# Side-chain preferences of a minibinder at the histidine site of HPr

A histidine in a surface loop is the landmark of this site on the phosphocarrier protein HPr from Eubacteriales. Nearby lie two helical stretches, one offering a mix of small and charged side chains, the other a largely hydrophobic patch. The binder is a helical miniprotein of 94 residues. All structures and changes in binding described here are computational predictions, and none has been checked by measurement.

Target sequence: MQETFEFVVSNPMGLHANIADQLARTASLYQSDFTLNYDGRTVNLKSVMGVISLGVPQKARLSIVVSGDDAKAGIAALTKKIQELAL

Starting binder sequence: SIIRAIVEFFRGELAVFARLASPEGVEIYRRDYNREEQAHFVRAARANLRFERRMIEESLEEYGRLDPEAREEFIGFIAEVEHLLRKVDEMERL

This is the structural model for those sequences.
Amino acid sequence: MQETFEFVVSNPMGLHANIADQLARTASLYQSDFTLNYDGRTVNLKSVMGVISLGVPQKARLSIVVSGDDAKAGIAALTKKIQELAL
Amino acid sequence: SIIRAIVEFFRGELAVFARLASPEGVEIYRRDYNREEQAHFVRAARANLRFERRMIEESLEEYGRLDPEAREEFIGFIAEVEHLLRKVDEMERL
Repeated sequence: MQETFEFVVSNPMGLHANIADQLARTASLYQSDFTLNYDGRTVNLKSVMGVISLGVPQKARLSIVVSGDDAKAGIAALTKKIQELAL
Repeated sequence: SIIRAIVEFFRGELAVFARLASPEGVEIYRRDYNREEQAHFVRAARANLRFERRMIEESLEEYGRLDPEAREEFIGFIAEVEHLLRKVDEMERL
């Protein structure tokens, strides 16, 4: 099962360290694989180092692909976390 | 208060970088990432830390006289950023 979610970063500091950490922690609650895509690069969303390495700025368009048996629940939790962080 | 919120924002940011630059974080960096991925991380981490240092310095200038406790915390954060920048430089040489 595969789910895809796209969003534009509105946060003035982009995907800064604390946001990267919280998204990775949320994704890590699920068995599915989470892939974050930006500017032709892909990283494991469960990896804070990977997310930080992308250097995602404000106004960046991102896509997240979630693949696995709990993908639907995973994308729902991630979407909610993104809203809570006002990302 | 707004000043307290700003202090806690930087504290949270630096805690993440401290964990990534800890012995455990360095082990993950060496084991799980190839050289290209390591270079991307170092470049991004250095850029972020330099930007946050500038923001902390601005916060110190703007709020340091108004809140002596926050002033001391901002000074401590600047020292921590310098420490973390040295750790990132060391990681780059691995």

In the starting model, binder helix 1 runs past target Met13, His16, Ala17 and Asn18 and on toward Val48 and Met49. Helix 2 and the following loop also meet target Met49, while helix 3 reaches target Arg41, Met49, Ile52, Ser53 and Met13. Each trial makes one substitution in the template, meaning the best design so far, and is judged against it.

## The loop after helix 2 and the center of helix 1

Trial 1. Where p.Tyr33Arg is made, the binder's predicted affinity falls steeply. Binder Tyr33, in the loop after helix 2, hydrogen-bonds to target Ser47 and rests against Met49. With arginine there, the binder cannot be placed reliably on the target. A charged, flexible side chain is probably a poor neighbor for the nonpolar methionine.

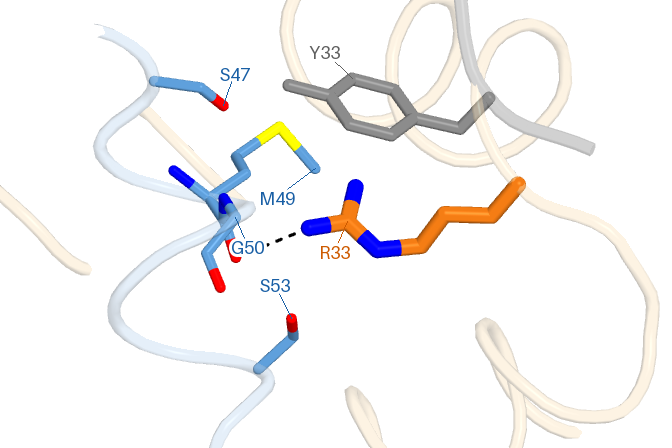
Binder p.Tyr33Arg near target Ser47, Met49, Gly50 and Ser53, with the old side chain gray, the new one orange and target residues blue, as in all close-ups. Throughout, dashed lines are the polar contacts of just the one model drawn; a bond that most other predictions lack is treated as absent in the text.

Trial 2 introduces p.Glu13Pro: a much worse binder, by prediction. Glu13, in binder helix 1, lies against target His16 and Ala17 and hydrogen-bonds to His16 and to the backbone of Ala17 and Asn18. Proline only touches Asn18, and binder Phe9 and Glu52 lose target His16 and Met13, respectively. Proline cannot replace the carboxylate's hydrogen bonds, and because it lacks a backbone NH it may also distort the helix.

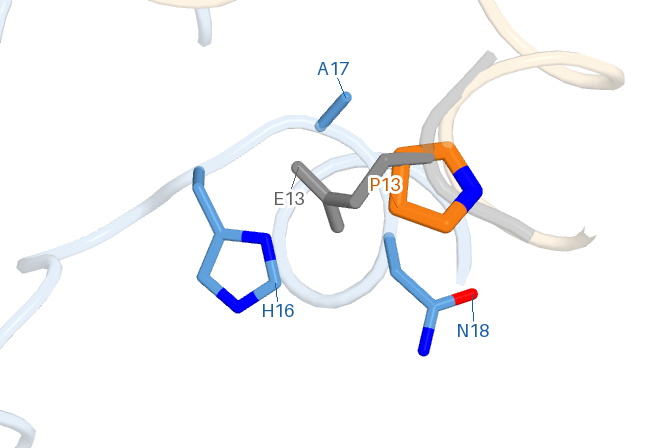
Binder p.Glu13Pro beside target His16, Ala17 and Asn18.

## Helices 2 and 3 around target Met49 and Ile52

Trial 3. The binder carrying p.Ala45Met is predicted to underperform the template. In binder helix 3, alanine and methionine alike only graze target Ile52, so the added bulk brings no useful contact. Binder Phe17 meanwhile loses target Ile52, and Glu52 loses Met13. The larger side chain may crowd its neighbors, although the contacts do not establish this.

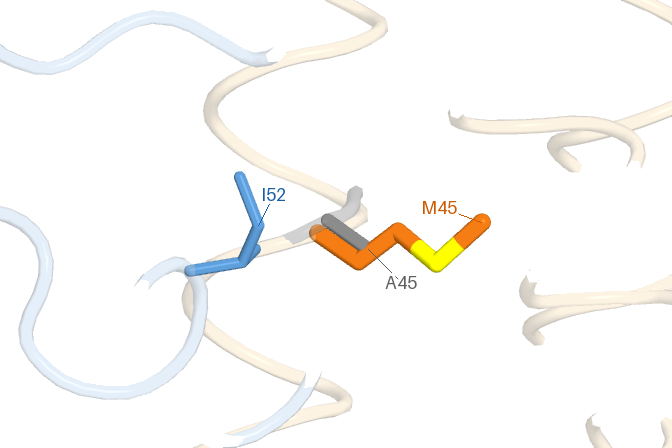
Binder p.Ala45Met near target Ile52.

Trial 4. Applied to the template, p.Phe41Ile disfavors binding in the model. Phe41, in binder helix 3, spans target Met49 and Ile52. Isoleucine keeps Met49 but touches Ser53 in place of Ile52, while binder Leu20 loses target Val48 and Glu52 loses Met13. The shorter, branched side chain apparently covers this hydrophobic surface less well than a flat ring.

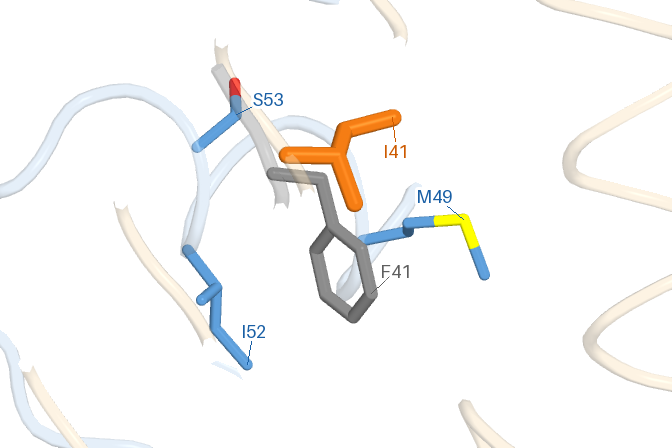
Binder p.Phe41Ile with target Met49, Ile52 and Ser53.

Trial 5. The substitution p.Ile28Arg greatly weakens predicted binding. Neither side chain at this helix 2 position makes lasting contact with the target, and the only interface loss is between binder Glu52 and target Met13. That hardly explains so large an effect. One possibility is that isoleucine supports the binder's own packing, which a charged residue would upset.

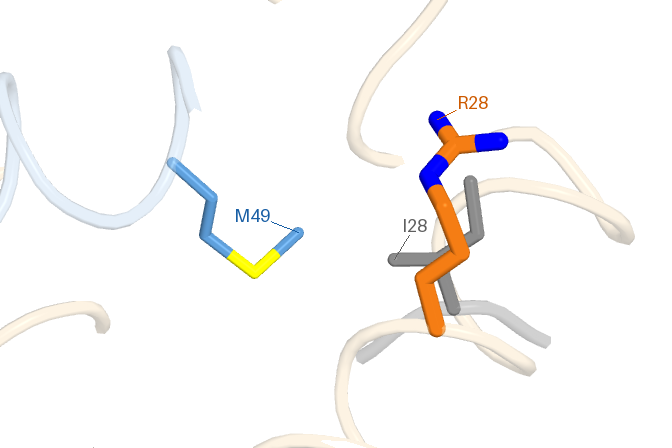
Binder p.Ile28Arg in the vicinity of target Met49.

## Helix 3 beside the histidine loop

Trial 6. Where p.Phe51Leu is made, computed affinity climbs. Phe51, in binder helix 3, leans on target Met13, whereas leucine has no persistent target partner, and binder Phe17 also loses target Ile52. The contacts therefore do not account for the gain. The smaller side chain may simply fit more comfortably within the binder. This substitution is carried forward into the template.

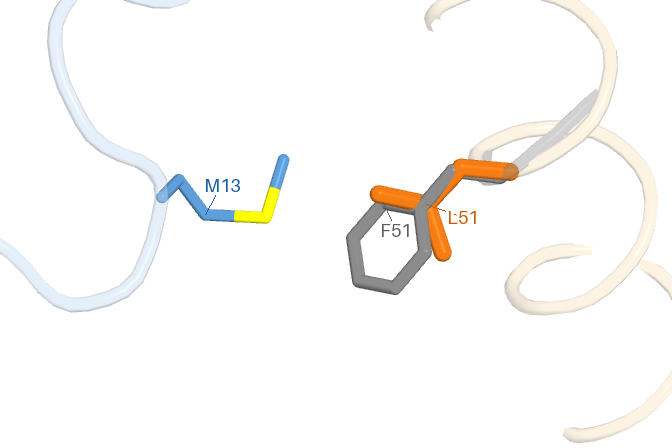
Binder p.Phe51Leu near target Met13.

Trial 7 introduces p.Asn48Arg: a better binder, according to the model. Asn48, in binder helix 3, merely brushes target Ile52. Arginine reaches the histidine loop, where it hydrogen-bonds to the backbone of target Met13 and lies against His16, and binder Phe17 regains target Ile52. The gain plausibly comes from a side chain long enough to offer a hydrogen-bond donor to an exposed backbone carbonyl. The template now carries both p.Phe51Leu and p.Asn48Arg.

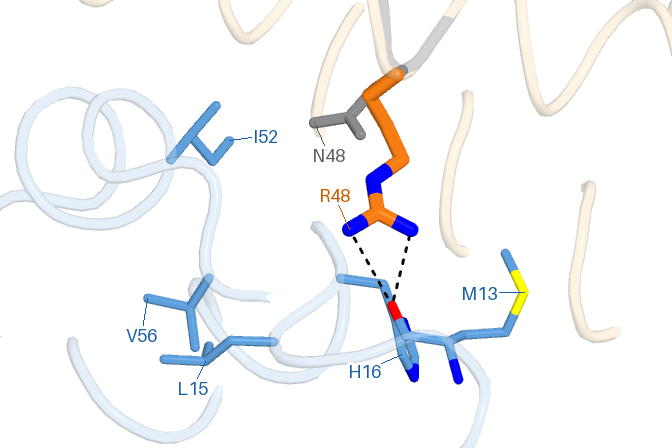
Binder p.Asn48Arg with target Met13, Leu15, His16, Ile52 and Val56.

## The hydrophobic patch and the backbone beside target His16

Trial 8. The binder carrying p.Phe41Gln is expected to fall far short of the template. Like isoleucine, glutamine touches target Met49 and Ser53 and gives up Ile52. Binder Tyr33 also loses target Met49, Ala44 loses Ile52, and Arg48 loses its hydrogen bond to the Met13 backbone. A polar amide seems a poor replacement for the ring, whose removal is felt well along the interface.

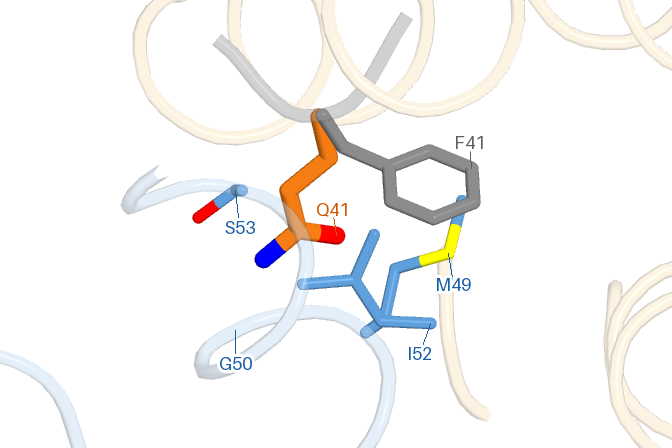
Binder p.Phe41Gln with target Met49, Gly50, Ile52 and Ser53.

Trial 9. Applied to the template, p.Glu13Leu is predicted to disfavor binding. Leucine fills the site, touching target His16, Ala17 and Asn18, but makes none of glutamate's hydrogen bonds. A new hydrogen bond from binder Arg48 to the backbone of target Val56 does not make up the difference. The position appears to need polar partners for the target as well as a fitting shape.

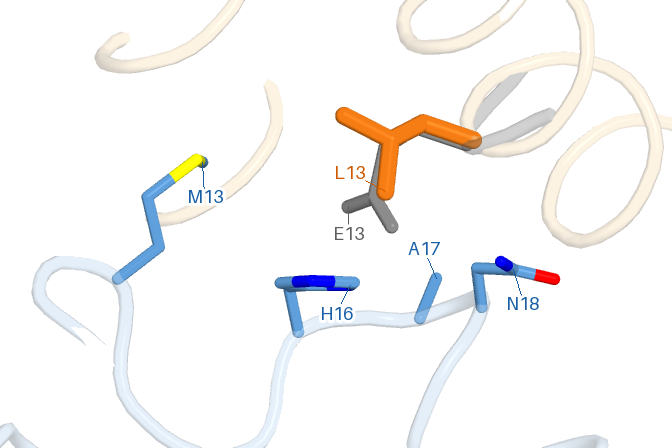
Binder p.Glu13Leu beside target Met13, His16, Ala17 and Asn18.

Trial 10. The substitution p.Phe41Lys sharply weakens modelled binding. Lysine, too, keeps target Met49 and trades Ile52 for Ser53. Around it, binder Tyr33, His40 and Ala44 lose target Met49, Arg41 and Ile52, respectively. Its thin chain probably cannot fill the space left by the ring, and a charge on this nonpolar surface may add to the cost.

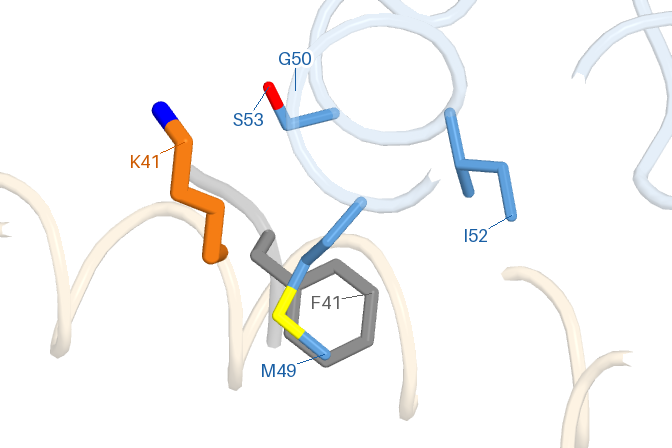
Binder p.Phe41Lys with target Met49, Gly50, Ile52 and Ser53.

Trial 11. Where p.Leu20Lys is made, predicted affinity drops a long way. Leu20, in binder helix 1, nestles against target Val48 and Met49, and the lysine variant yields no trustworthy bound arrangement. The likely reason is that burying an ammonium group against these side chains strips it of water without supplying a polar partner.

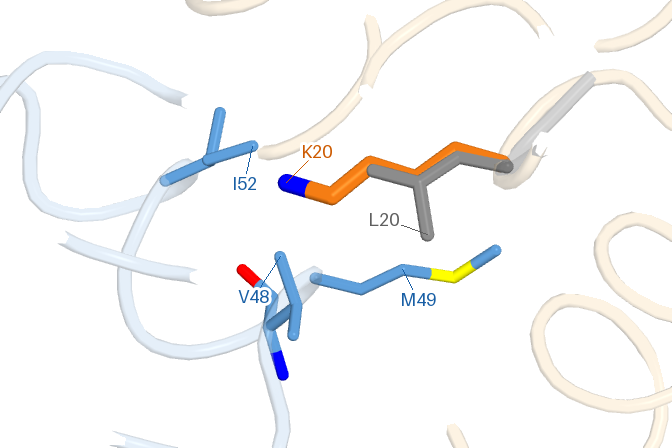
Binder p.Leu20Lys, with the variant laid onto the template's pose, beside target Val48, Met49 and Ile52.

## Helix 1 along the histidine loop

Trial 12 introduces p.Phe9Trp: essentially no change in computed binding. In binder helix 1, tryptophan lies against target Met13 and His16 just as phenylalanine does, and binder Leu51 comes into contact with Met13. There seems to be room for the larger ring but no reward for it. The template keeps Phe9.

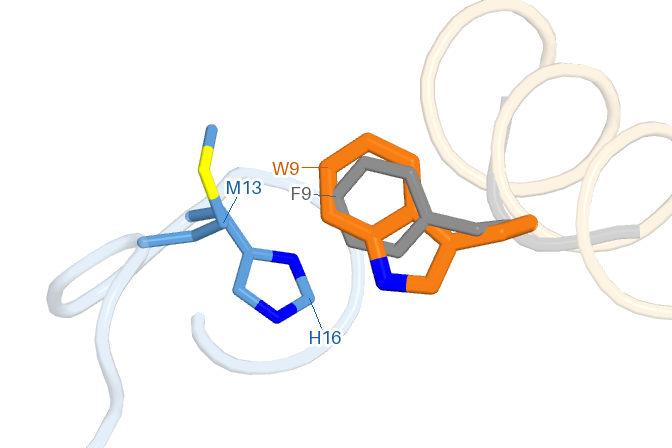
Binder p.Phe9Trp against target Met13 and His16.

Trial 13. The binder carrying p.Glu13Arg is predicted to underperform the template by a wide margin. Glutamate's hydrogen bonds to target His16 and the Ala17 and Asn18 backbone give way to a model with no dependable binding position. Backbone NH groups at the start of a helix, as here in the target, generally welcome a negatively charged acceptor. Arginine, a bulky and positive donor, probably conflicts with that environment.

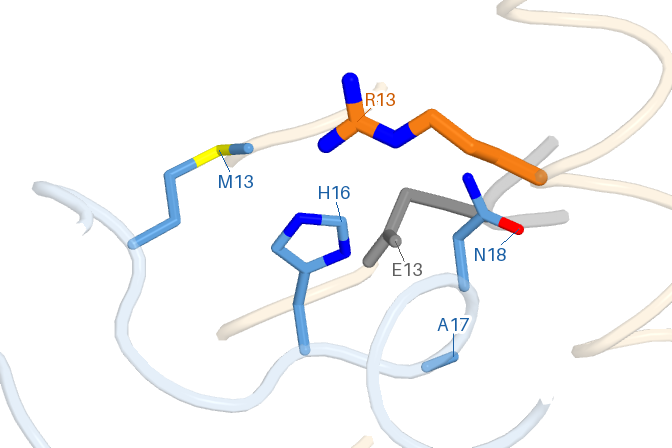
Binder p.Glu13Arg near target Met13, His16, Ala17 and Asn18.

## Side chains facing target Met49 and Ile52

Trial 14. Applied to the template, p.Phe41Leu strongly disfavors predicted binding. Leucine holds only target Met49, and binder Tyr33, His40 and Ala44 lose the same contacts as with lysine. Since leucine is nonpolar, hydrophobicity alone is evidently not enough. Every replacement tried here loses target Ile52, which suggests that the reach and breadth of the phenyl ring are what matter.

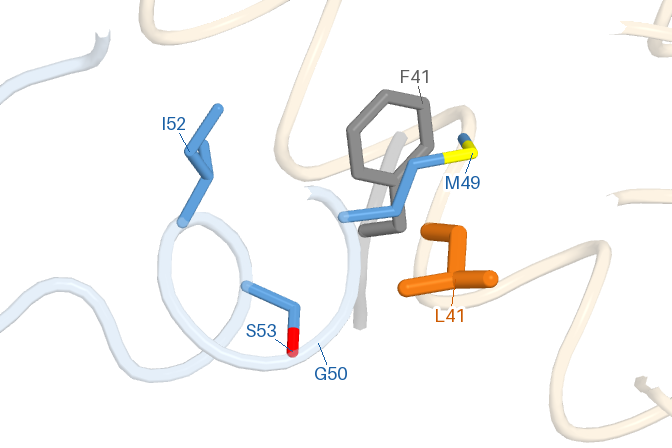
Binder p.Phe41Leu with target Met49, Gly50, Ile52 and Ser53.

Trial 15. The substitution p.Phe17Met has no appreciable effect on modelled binding. Phe17, in binder helix 1, touches target Ala17 and Ile52. Methionine retains only Ala17, and binder Ala44 also slips off target Ile52. These contacts appear dispensable in this setting, so a lost contact need not mean a predicted loss of affinity. Phe17 stays in the template.

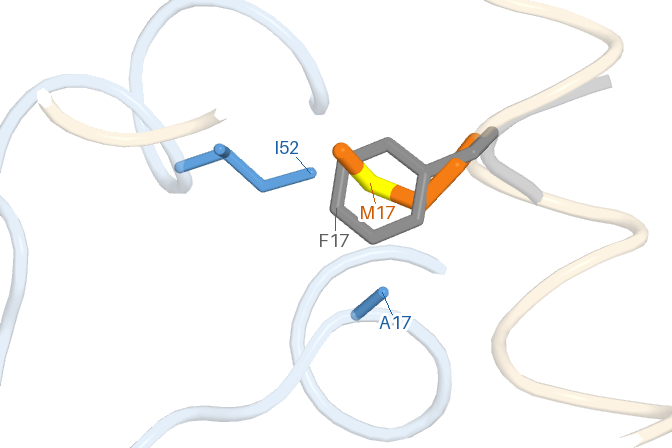
Binder p.Phe17Met near target Ala17 and Ile52.

Trial 16. Where p.Tyr33Ile is made, expected affinity is preserved. Isoleucine gives up the hydrogen bond to target Ser47 but stays against Met49. Binder Glu37 gains a hydrogen bond to the backbone of target Gly50, and His40 gains contact with Ser53, which may compensate. Set beside the arginine variant, this suggests that uncharged cover for Met49 matters more than the tyrosine hydroxyl. The template retains Tyr33.

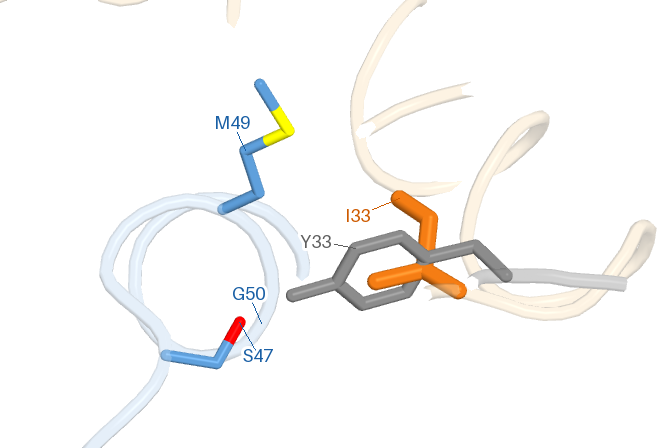
Binder p.Tyr33Ile with target Ser47, Met49 and Gly50.

## Around target His16 and away from the interface

Trial 17 introduces p.Glu13Asn: a worse binder, as computed. Asparagine still touches target His16 and hydrogen-bonds to it and to the Asn18 backbone, but loses both the packing and the backbone hydrogen bond at Ala17. Being shorter and neutral, it seems to be only a partial stand-in for glutamate.

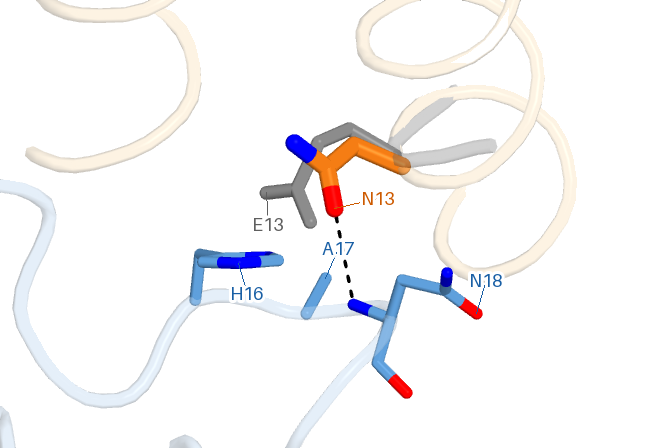
Binder p.Glu13Asn beside target His16, Ala17 and Asn18.

Trial 18. The binder carrying p.Leu85Arg roughly matches the template in predicted binding. The position lies in binder helix 4, where neither side chain engages the target. Unlike position 28, it accepts a charge, perhaps because it does less to support the binding face. The substitution is not carried forward.

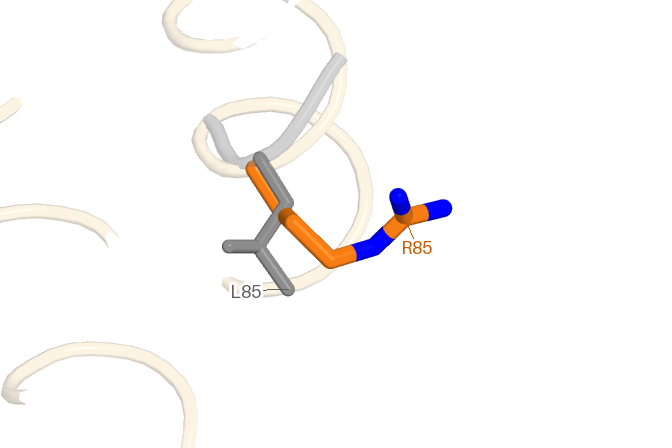
Binder p.Leu85Arg, with no target residue close enough to be drawn.

Trial 19. Applied to the template, p.Glu52Arg disfavors binding in the prediction. Glu52, in binder helix 3, by now only skims target Met13, and arginine adds just a glancing contact with His16. The clearer change is at binder Arg48, which loses His16 and shifts its hydrogen bond from the backbone of target Met13 to that of Leu15. A second positive charge one helical turn away may push Arg48 out of position.

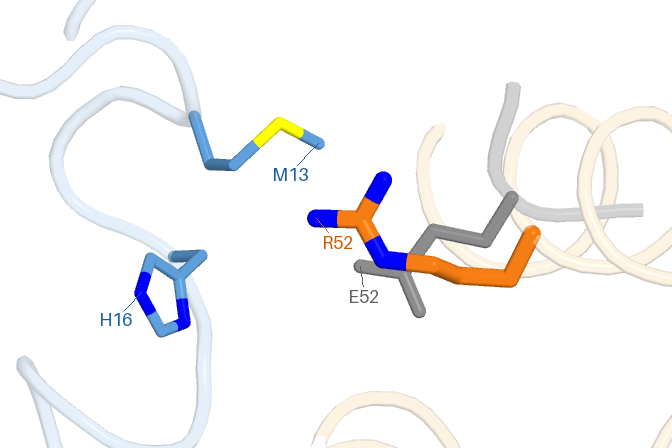
Binder p.Glu52Arg near target Met13 and His16.

## The complete interface

The best design overall carries p.Asn48Arg and p.Phe51Leu. It is predicted to bind far better than the starting design, and its interface is modelled with confidence.

Final binder sequence: SIIRAIVEFFRGELAVFARLASPEGVEIYRRDYNREEQAHFVRAARARLRLERRMIEESLEEYGRLDPEAREEFIGFIAEVEHLLRKVDEMERL

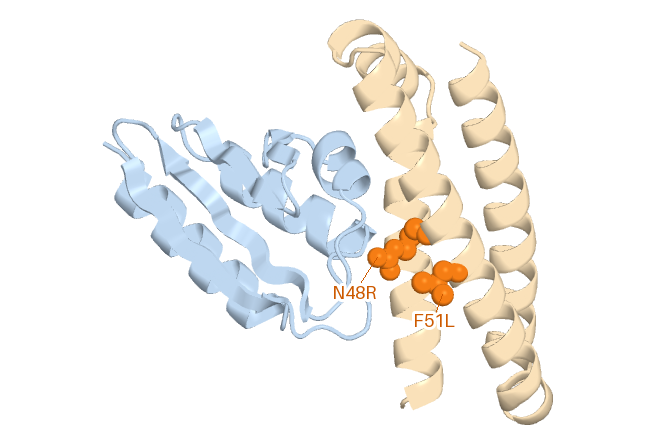
The whole final complex, with the target pale blue, the binder pale orange and the side chains that differ from the start as orange spheres.

At the histidine loop, the predictions favor glutamate at binder position 13, hydrogen-bonded to target His16 and the backbone of Ala17 and Asn18. Neither a shorter amide nor a nonpolar side chain equals it. They also favor arginine at binder position 48, reaching target His16 and the Met13 backbone. Nearby, binder position 51 does better with leucine than with phenylalanine, and position 9 accepts either aromatic ring tried.

On the hydrophobic patch, the predictions favor phenylalanine at binder position 41, spanning target Met49 and Ile52, and leucine at position 20 against Val48 and Met49. Binder position 33 covers target Met49 with either tyrosine or isoleucine, and position 17 accepts phenylalanine or methionine. Other modelled contacts, including the salt bridge from binder Arg19 to target Asp21 close to the like-charged Arg25, remain untested by substitution.

The predictions argue against positive charge at binder positions 13, 20, 28, 33, 41 and 52, proline at 13, the bulk of methionine at 45, and aliphatic or polar replacements for the ring at 41. Overall, they favor a binder that covers the target's methionine and isoleucine patch with well-fitted nonpolar side chains and meets the backbone around its histidine with complementary polar groups.